The site on CutA, a divalent-cation tolerance protein from a Gammaproteobacteria bacterium, poses a mixed chemical problem. It offers exposed strand backbone, acidic side chains that are costly to pull out of water, and aromatic and proline rings, all close together. The binder that has to accommodate them is a nanobody. Every structure and outcome here is a computed prediction, with no measured affinity behind it.

Target sequence: MSSADDIQIVFCTVPDPDSGQRIASHLVEYRLAACVNLIPEIKSVYRWKGEICTDSESLLMIKSRVADYKDLESTLCRLHPYELPEIIAVPLTNGLSAYLDWVRSIKNEAP

Starting nanobody: QVQLQESGGGLVQPGGSLRLSCAASGTTVRTTTTGWYRQAPGKERELVASINPRGYINYAESVEGRFTISRDNVKNTLYLQMNSLKPEDTAMYYCRDRWSDSWGQGTQVTVSS

Co-folded model of the target and the binder:
Amino acid sequence: MSSADDIQIVFCTVPDPDSGQRIASHLVEYRLAACVNLIPEIKSVYRWKGEICTDSESLLMIKSRVADYKDLESTLCRLHPYELPEIIAVPLTNGLSAYLDWVRSIKNEAP
Amino acid sequence: QVQLQESGGGLVQPGGSLRLSCAASGTTVRTTTTGWYRQAPGKERELVASINPRGYINYAESVEGRFTISRDNVKNTLYLQMNSLKPEDTAMYYCRDRWSDSWGQGTQVTVSS
Repeated sequence: MSSADDIQIVFCTVPDPDSGQRIASHLVEYRLAACVNLIPEIKSVYRWKGEICTDSESLLMIKSRVADYKDLESTLCRLHPYELPEIIAVPLTNGLSAYLDWVRSIKNEAP
Repeated sequence: QVQLQESGGGLVQPGGSLRLSCAASGTTVRTTTTGWYRQAPGKERELVASINPRGYINYAESVEGRFTISRDNVKNTLYLQMNSLKPEDTAMYYCRDRWSDSWGQGTQVTVSS
């Protein structure tokens, strides 16, 4: 029903802004994402190996095509410093048509 | 209440070494992101090194290969081993709990010939 369900936001938590910048640049350079926002200094609370941890991390918000998810996920796992990275996706339900068309065009050769 | 107490600073010649300590209470260095920052006169505080609960360590480019961050979970203490010190490492060094945004009082490191 949504004309935007071929586009997704993928969230990926990274331990620091430098690793986030490296990963974000790679995703855009290799046309796996149209845009990546880096949100620094998020606070994370989680259970890890039996202990509750309190962490200061960064969050990547990745705009990409759903069709690219498997390649995107594989690339994130390869580049990510964690053994178990947070990689989760939600589909879009709506968006500015011209912006969505731009996201769809990321695999096209630019002039 | 988080409290952080730095020690181990001092005057050292170029090429020398120092080991800084940060005794922590009200927070746990094993399970909380902690780190070392420094501030030279007239400059903003900058990250030197941090370590998070998963053991991921981040060093500033200017200190990588010369400084080593570590922690003693029994003593609840964060360390910074500083080797091959340079005059540009002269600064007040602070321990920080990044989750609570708590800082220690600092310890002065001065590198001069």

Numbering is sequential along each chain and follows no antibody scheme. In the starting model, CDR1 pairs with the target strand around T54, CDR2 reaches target W48, Y82 and D16, and CDR3 lies against target K43, V45 and S56. Each step mutates the incumbent, the best design so far.

The first step is T31I in CDR1. Binder T31 rests against target E51 and C53 and bonds through its backbone to T54. The mutation is predicted to be tolerated, with no real gain, so the incumbent stays. Isoleucine keeps the backbone pairing and the E51 contact but leaves C53, which suggests that the threonine hydroxyl is dispensable.

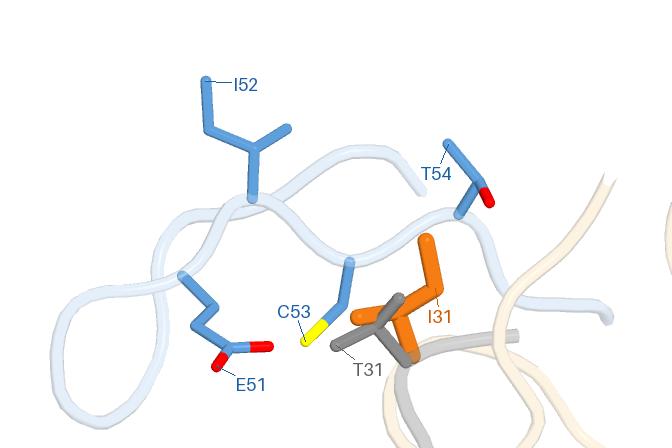
T31I beside target E51, C53 and T54, with the old side chain gray, the new one orange and target residues blue. Dashes in these pictures mark polar contacts in a single prediction; the text counts only contacts that most of the models share.

Next comes T33I. Binder T33 pairs backbone to backbone with target T54 and hydrogen-bonds to D55 and the S56 backbone. The variant is predicted to bind far worse. It has no reliable placement on the target, plausibly because a nonpolar branch now faces a carboxylate that needs a hydrogen-bond donor.

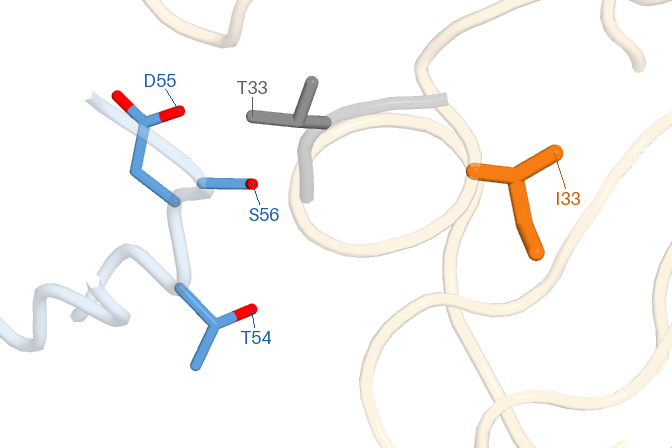
T33I laid onto the earlier pose, with target T54, D55 and S56.

The third step combines R30I, T32S and Y56G. Binder R30 forms a salt bridge with target E51, T32 hydrogen-bonds to target T54, and Y56 covers target P15, D16 and P81 while bonding to D16. The calculation strongly disfavors the set and settles on no clear complex. Losing the charge pair or the ring could each be costly, but their effects cannot be separated.

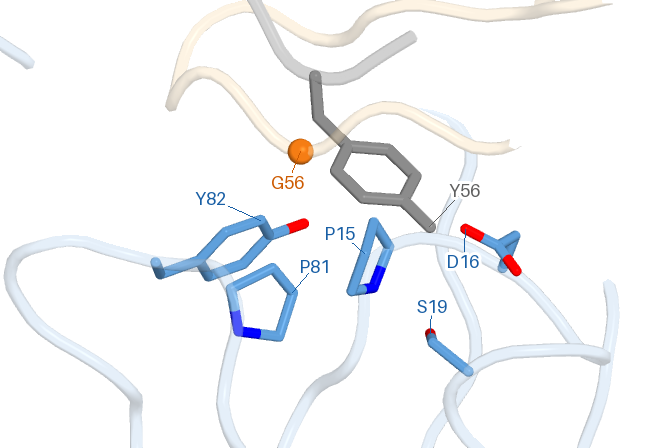
Y56G with target P15, D16, P81 and Y82.

T33H returns to the threonine facing target T54, D55 and S56. This mutation is predicted to boost binding, and it enters the incumbent. Histidine preserves the hydrogen bonds and adds packing against target D55 and S56, while binder R98 gains a salt bridge to target E41. The imidazole probably helps by filling space while still offering the polar partner that isoleucine lacks.

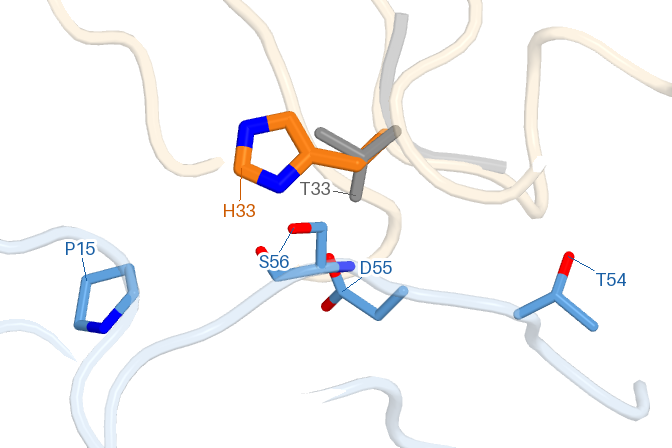
T33H with target T54, D55 and S56.

In CDR2, R54P replaces an arginine that lies against target W48 and Y82 and hydrogen-bonds to the L84 backbone. By the model, the variant is much less likely to bind. Proline retains only the W48 contact, and packing also loosens at binder H33 and Y56. It likely lacks the reach to span the aromatic patch, and may constrain the loop.

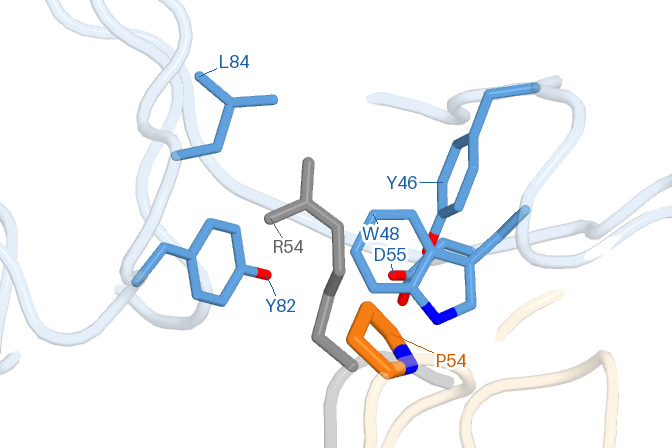
R54P with target W48, Y82 and L84.

N52I, R54W and W99Q come together. Binder N52 hydrogen-bonds to target D55 and Y82 in the incumbent, R54 spans the aromatic patch, and W99 lies across target K43, V45, T54 and D55. The combination is predicted to be severely damaging. No dependable pose emerges; removing the broad indole surface and leaving target D55 beside a hydrocarbon are both possible causes.

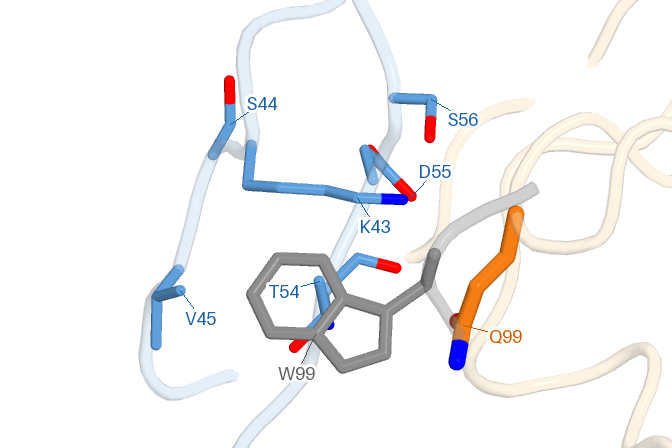
W99Q with target K43, V45, T54 and D55.

The seventh step makes T31V, T32I and P53A. Binder T31 touches target E51 and C53, T32 hydrogen-bonds to target T54, and P53 sits on target C53 and D55. This design is predicted to bind worse. Valine keeps the contacts of T31, but isoleucine only grazes target T54. Alanine holds target C53 and adds a backbone bond to D55, while binder H33 and N52 lose their bonds to that aspartate. A thinner polar network is the likely cost.

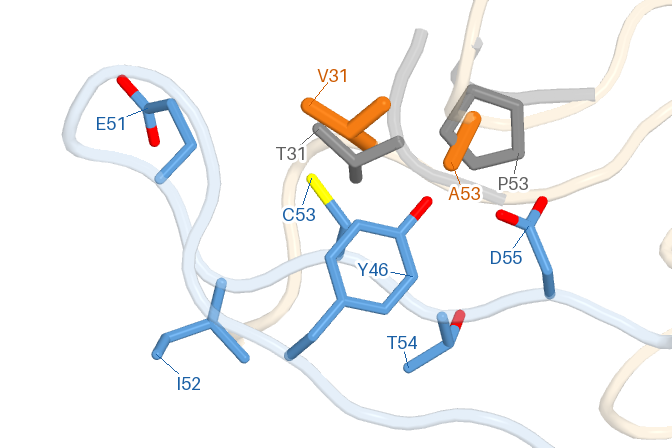
P53A and T31V with target E51, C53, T54 and D55.

P53I changes only the proline on target C53 and D55. It is predicted to diminish binding greatly. Isoleucine touches the same residues, yet binder N52 loses its hold on target D55 and H33 no longer presses against target S56. Proline's value may lie in a compact shape that keeps its neighbors seated.

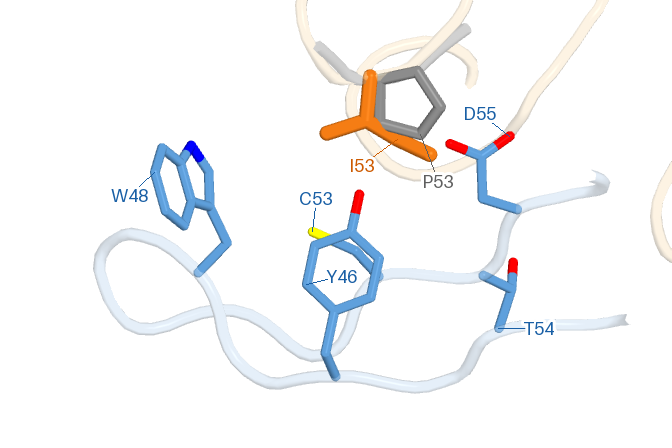
P53I with target Y46, C53 and D55.

The ninth step joins T32S, N52R and R54W. Binder T32 bonds to target T54, N52 to target D55 and Y82, and R54 to the target L84 backbone. The result is heavily disfavored by the calculation, with no trustworthy bound arrangement. Bulkier residues on both sides of binder P53 may crowd CDR2, though no mutation is isolated.

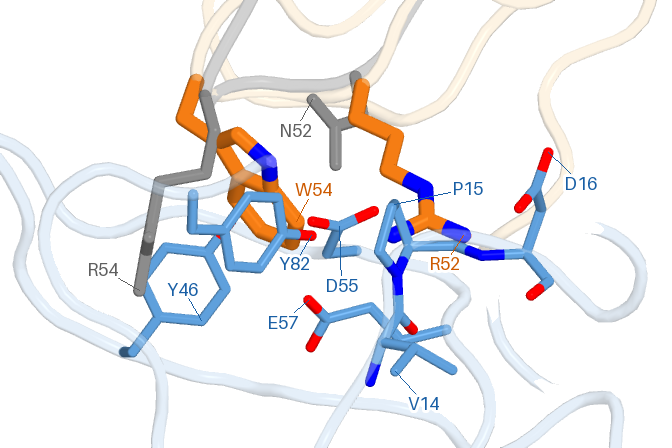
R54W and N52R laid onto the earlier pose, with target Y46, D55 and Y82.

P53R puts a cation in place of the proline against target C53 and D55. The model finds this variant far less likely to bind and cannot position it reliably. A nearby acid apparently does not make up for placing a long, flexible side chain where a small ring fits.

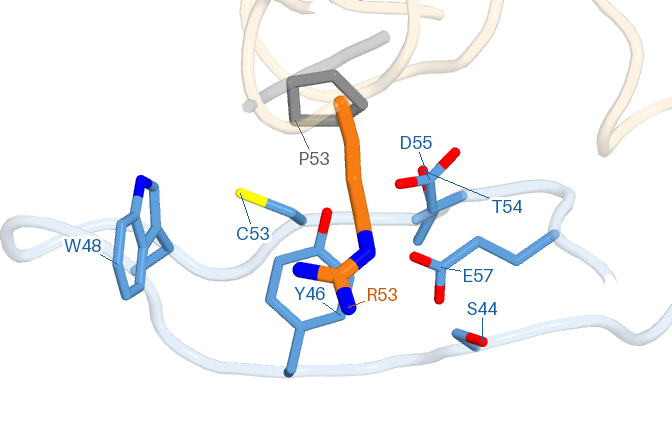
P53R laid onto the earlier pose, with target Y46, W48, C53 and D55.

N52H exchanges the amide that bonds to target D55 and Y82 for an imidazole. The mutation is predicted to be highly damaging. With no credible pose to inspect, one inference is that polarity alone is insufficient here, and that the larger ring fits poorly between those target residues.

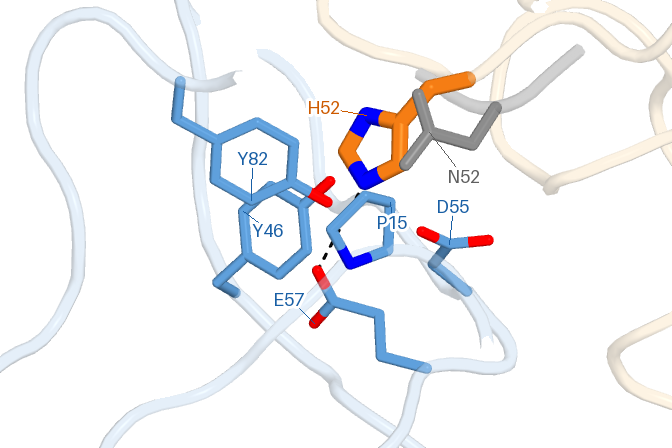
N52H with target Y46, D55 and Y82.

The twelfth step is N52A, Y56F and R98D. Binder N52 bonds to target D55 and Y82, Y56 bonds to target D16, and R98 pairs with target E41 and touches S56. The variant is predicted to bind much worse, and its placement is uncertain. Hydrogen-bonding groups disappear just as a negative charge arrives near target acids, and either change could contribute.

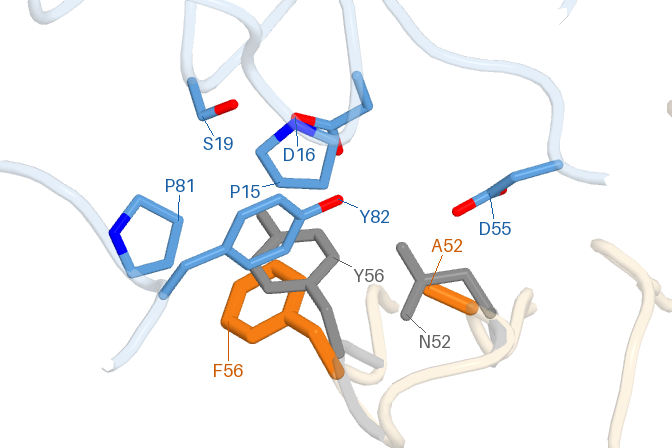
Y56F and N52A laid onto the earlier pose, with target P15, D16, D55 and Y82.

H33S, Y56D and R98K follow. Binder H33 engages target T54, D55 and S56, Y56 covers target P15, D16 and P81, and R98 pairs with target E41. The set is predicted to be advantageous, and all three mutations pass into the incumbent.

Serine keeps the backbone pairing with target T54 and the bond to D55. Lysine forms its salt bridge with target D55 instead of E41 and bonds to the backbones of target P15 and S56, while the new aspartate rests on target Y82. The surroundings shift too: binder N52 releases target D55, P53 meets target Y46, R30 packs against target E51, and framework L47 reaches target D16. A smaller residue at position 33 may give lysine access to target D55, but the credit belongs to the group.

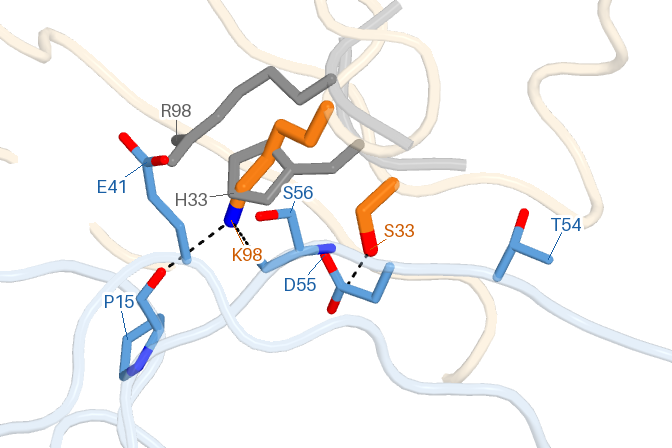
H33S and R98K with target P15, E41, T54, D55 and S56.

The next step makes S33R, R54Y and D56P. Binder S33 bonds to target D55, R54 now lies on target Y46 and W48 with a hydrogen bond to Y46, and D56 touches target Y82. These mutations are predicted to diminish binding sharply, and no convincing complex forms. Arginine may overfill the space beside the strand, or the other changes may distort CDR2.

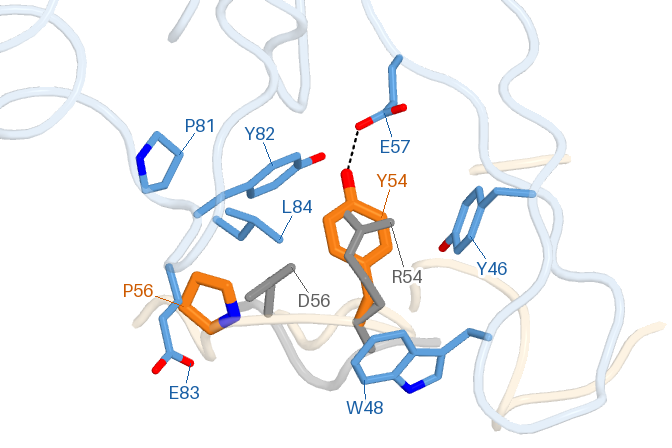
R54Y and D56P with target Y46, W48, P81 and Y82.

Then come S33A, I57L and N58A. Binder S33 bonds to target D55, I57 only brushes target P81 and Y82, and N58 sits against target P15 and P81 while bonding to D16. The calculation strongly disfavors the variant and leaves its pose unresolved. The alanines plausibly deprive target D55 and D16 of polar partners.

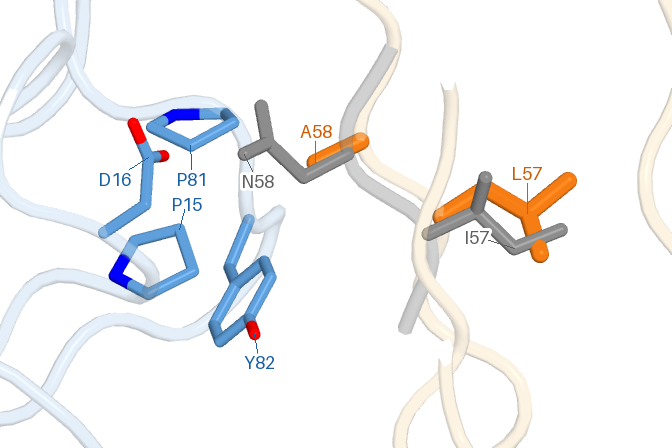
N58A and I57L laid onto the earlier pose, with target P15, D16, P81 and Y82.

The sixteenth step combines P53N, D56L and K98S. Binder P53 contacts target Y46 and C53, D56 contacts target Y82, and K98 ties together target P15, D55 and S56. By the model, binding becomes far less likely. No firm geometry is available, but serine is probably too short to replace lysine, and losing proline may unsettle the loop.

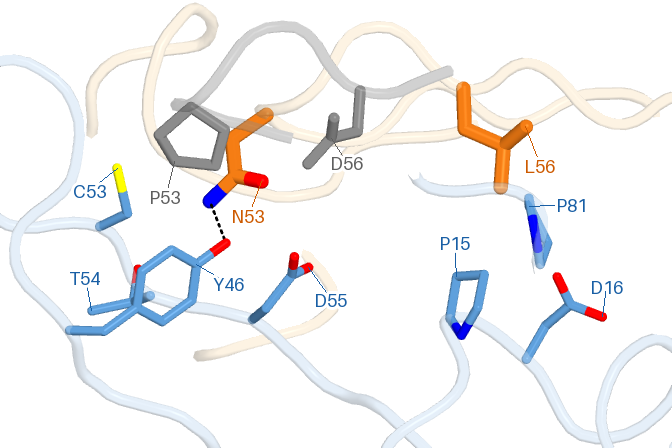
P53N and D56L with target Y46, C53, D55 and P81.

N58K alters the asparagine that lies on target P15 and P81 and bonds to D16. The variant is predicted to bind far worse. Despite its complementary charge, lysine hardly contacts target D16. Binder N52 and R54 regain contacts with target Y82, but R30, L47 and P53 lose their recently acquired packing. The short amide seems to help set how the whole nanobody sits.

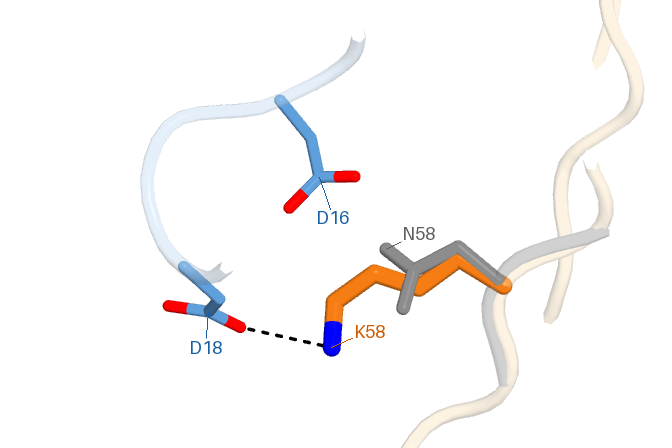
N58K with the old binder laid onto the new pose, beside target D16 and D18.

Another step brings S33T, N52R and R54V. Binder S33 engages target T54 and D55, N52 now only skims target Y46, D55 and Y82, and R54 lies on target Y46 and W48. The set is disfavored by the calculation. Threonine reproduces serine's contacts and the new arginine meets target Y82, but valine keeps only W48, and binder R30, L47 and P53 again lose packing. Withdrawal from target Y46 is a likely contributor.

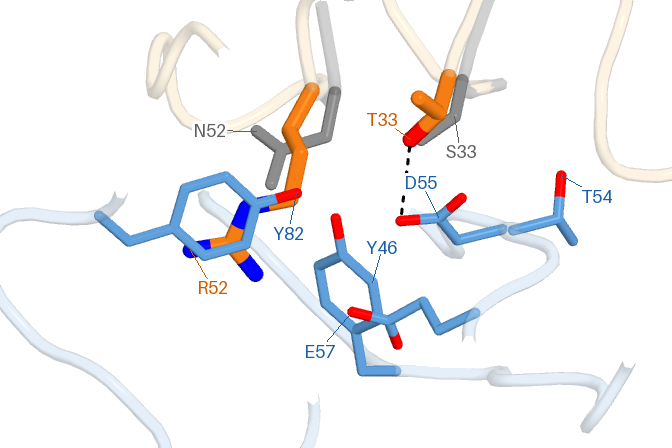
S33T and N52R with target Y46, T54, D55 and Y82.

The best design overall comes from the thirteenth step. It differs from the start by T33S, Y56D and R98K, and is predicted to bind far better, with a confidently modelled interface.

Final sequence: QVQLQESGGGLVQPGGSLRLSCAASGTTVRTTSTGWYRQAPGKERELVASINPRGDINYAESVEGRFTISRDNVKNTLYLQMNSLKPEDTAMYYCRDKWSDSWGQGTQVTVSS

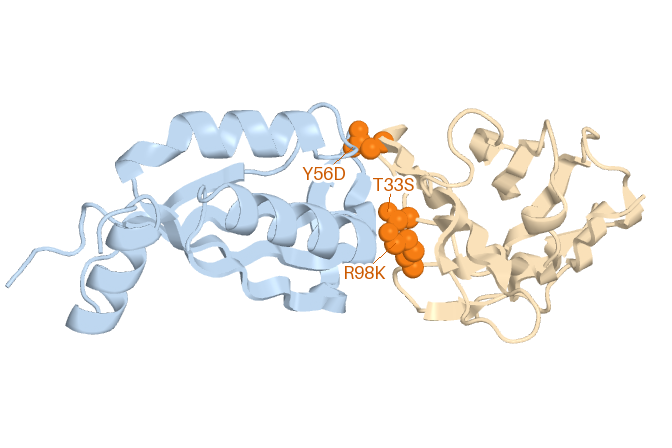
The whole final complex, with the target pale blue, the binder pale orange and side chains that differ from the start as orange spheres.

The predictions favor a binder that pairs its backbone with target T54 through positions 31 and 33 and gives target D55 polar partners. Position 33 suits a modest hydrogen-bonding side chain such as serine, threonine or histidine, and the best combination has serine there with lysine at 98 and aspartate at 56. In CDR2, the calculation prefers proline at 53 against target C53, a long arginine at 54 across target Y46 and W48, and asparagine at 58 beside target D16. Binder R30, T32 and W99 supply a salt bridge, a hydrogen bond and broad packing, respectively, although none is tested alone. Position 31 accepts a nonpolar branch.

The changes to avoid, by the model, are isoleucine at 33, histidine at 52, bulky replacements for P53, proline at 54 and lysine at 58. Positive charge does not earn a predicted gain merely by being near this target's acids; the side chain also appears to need the length and shape to meet its partner without displacing its neighbors.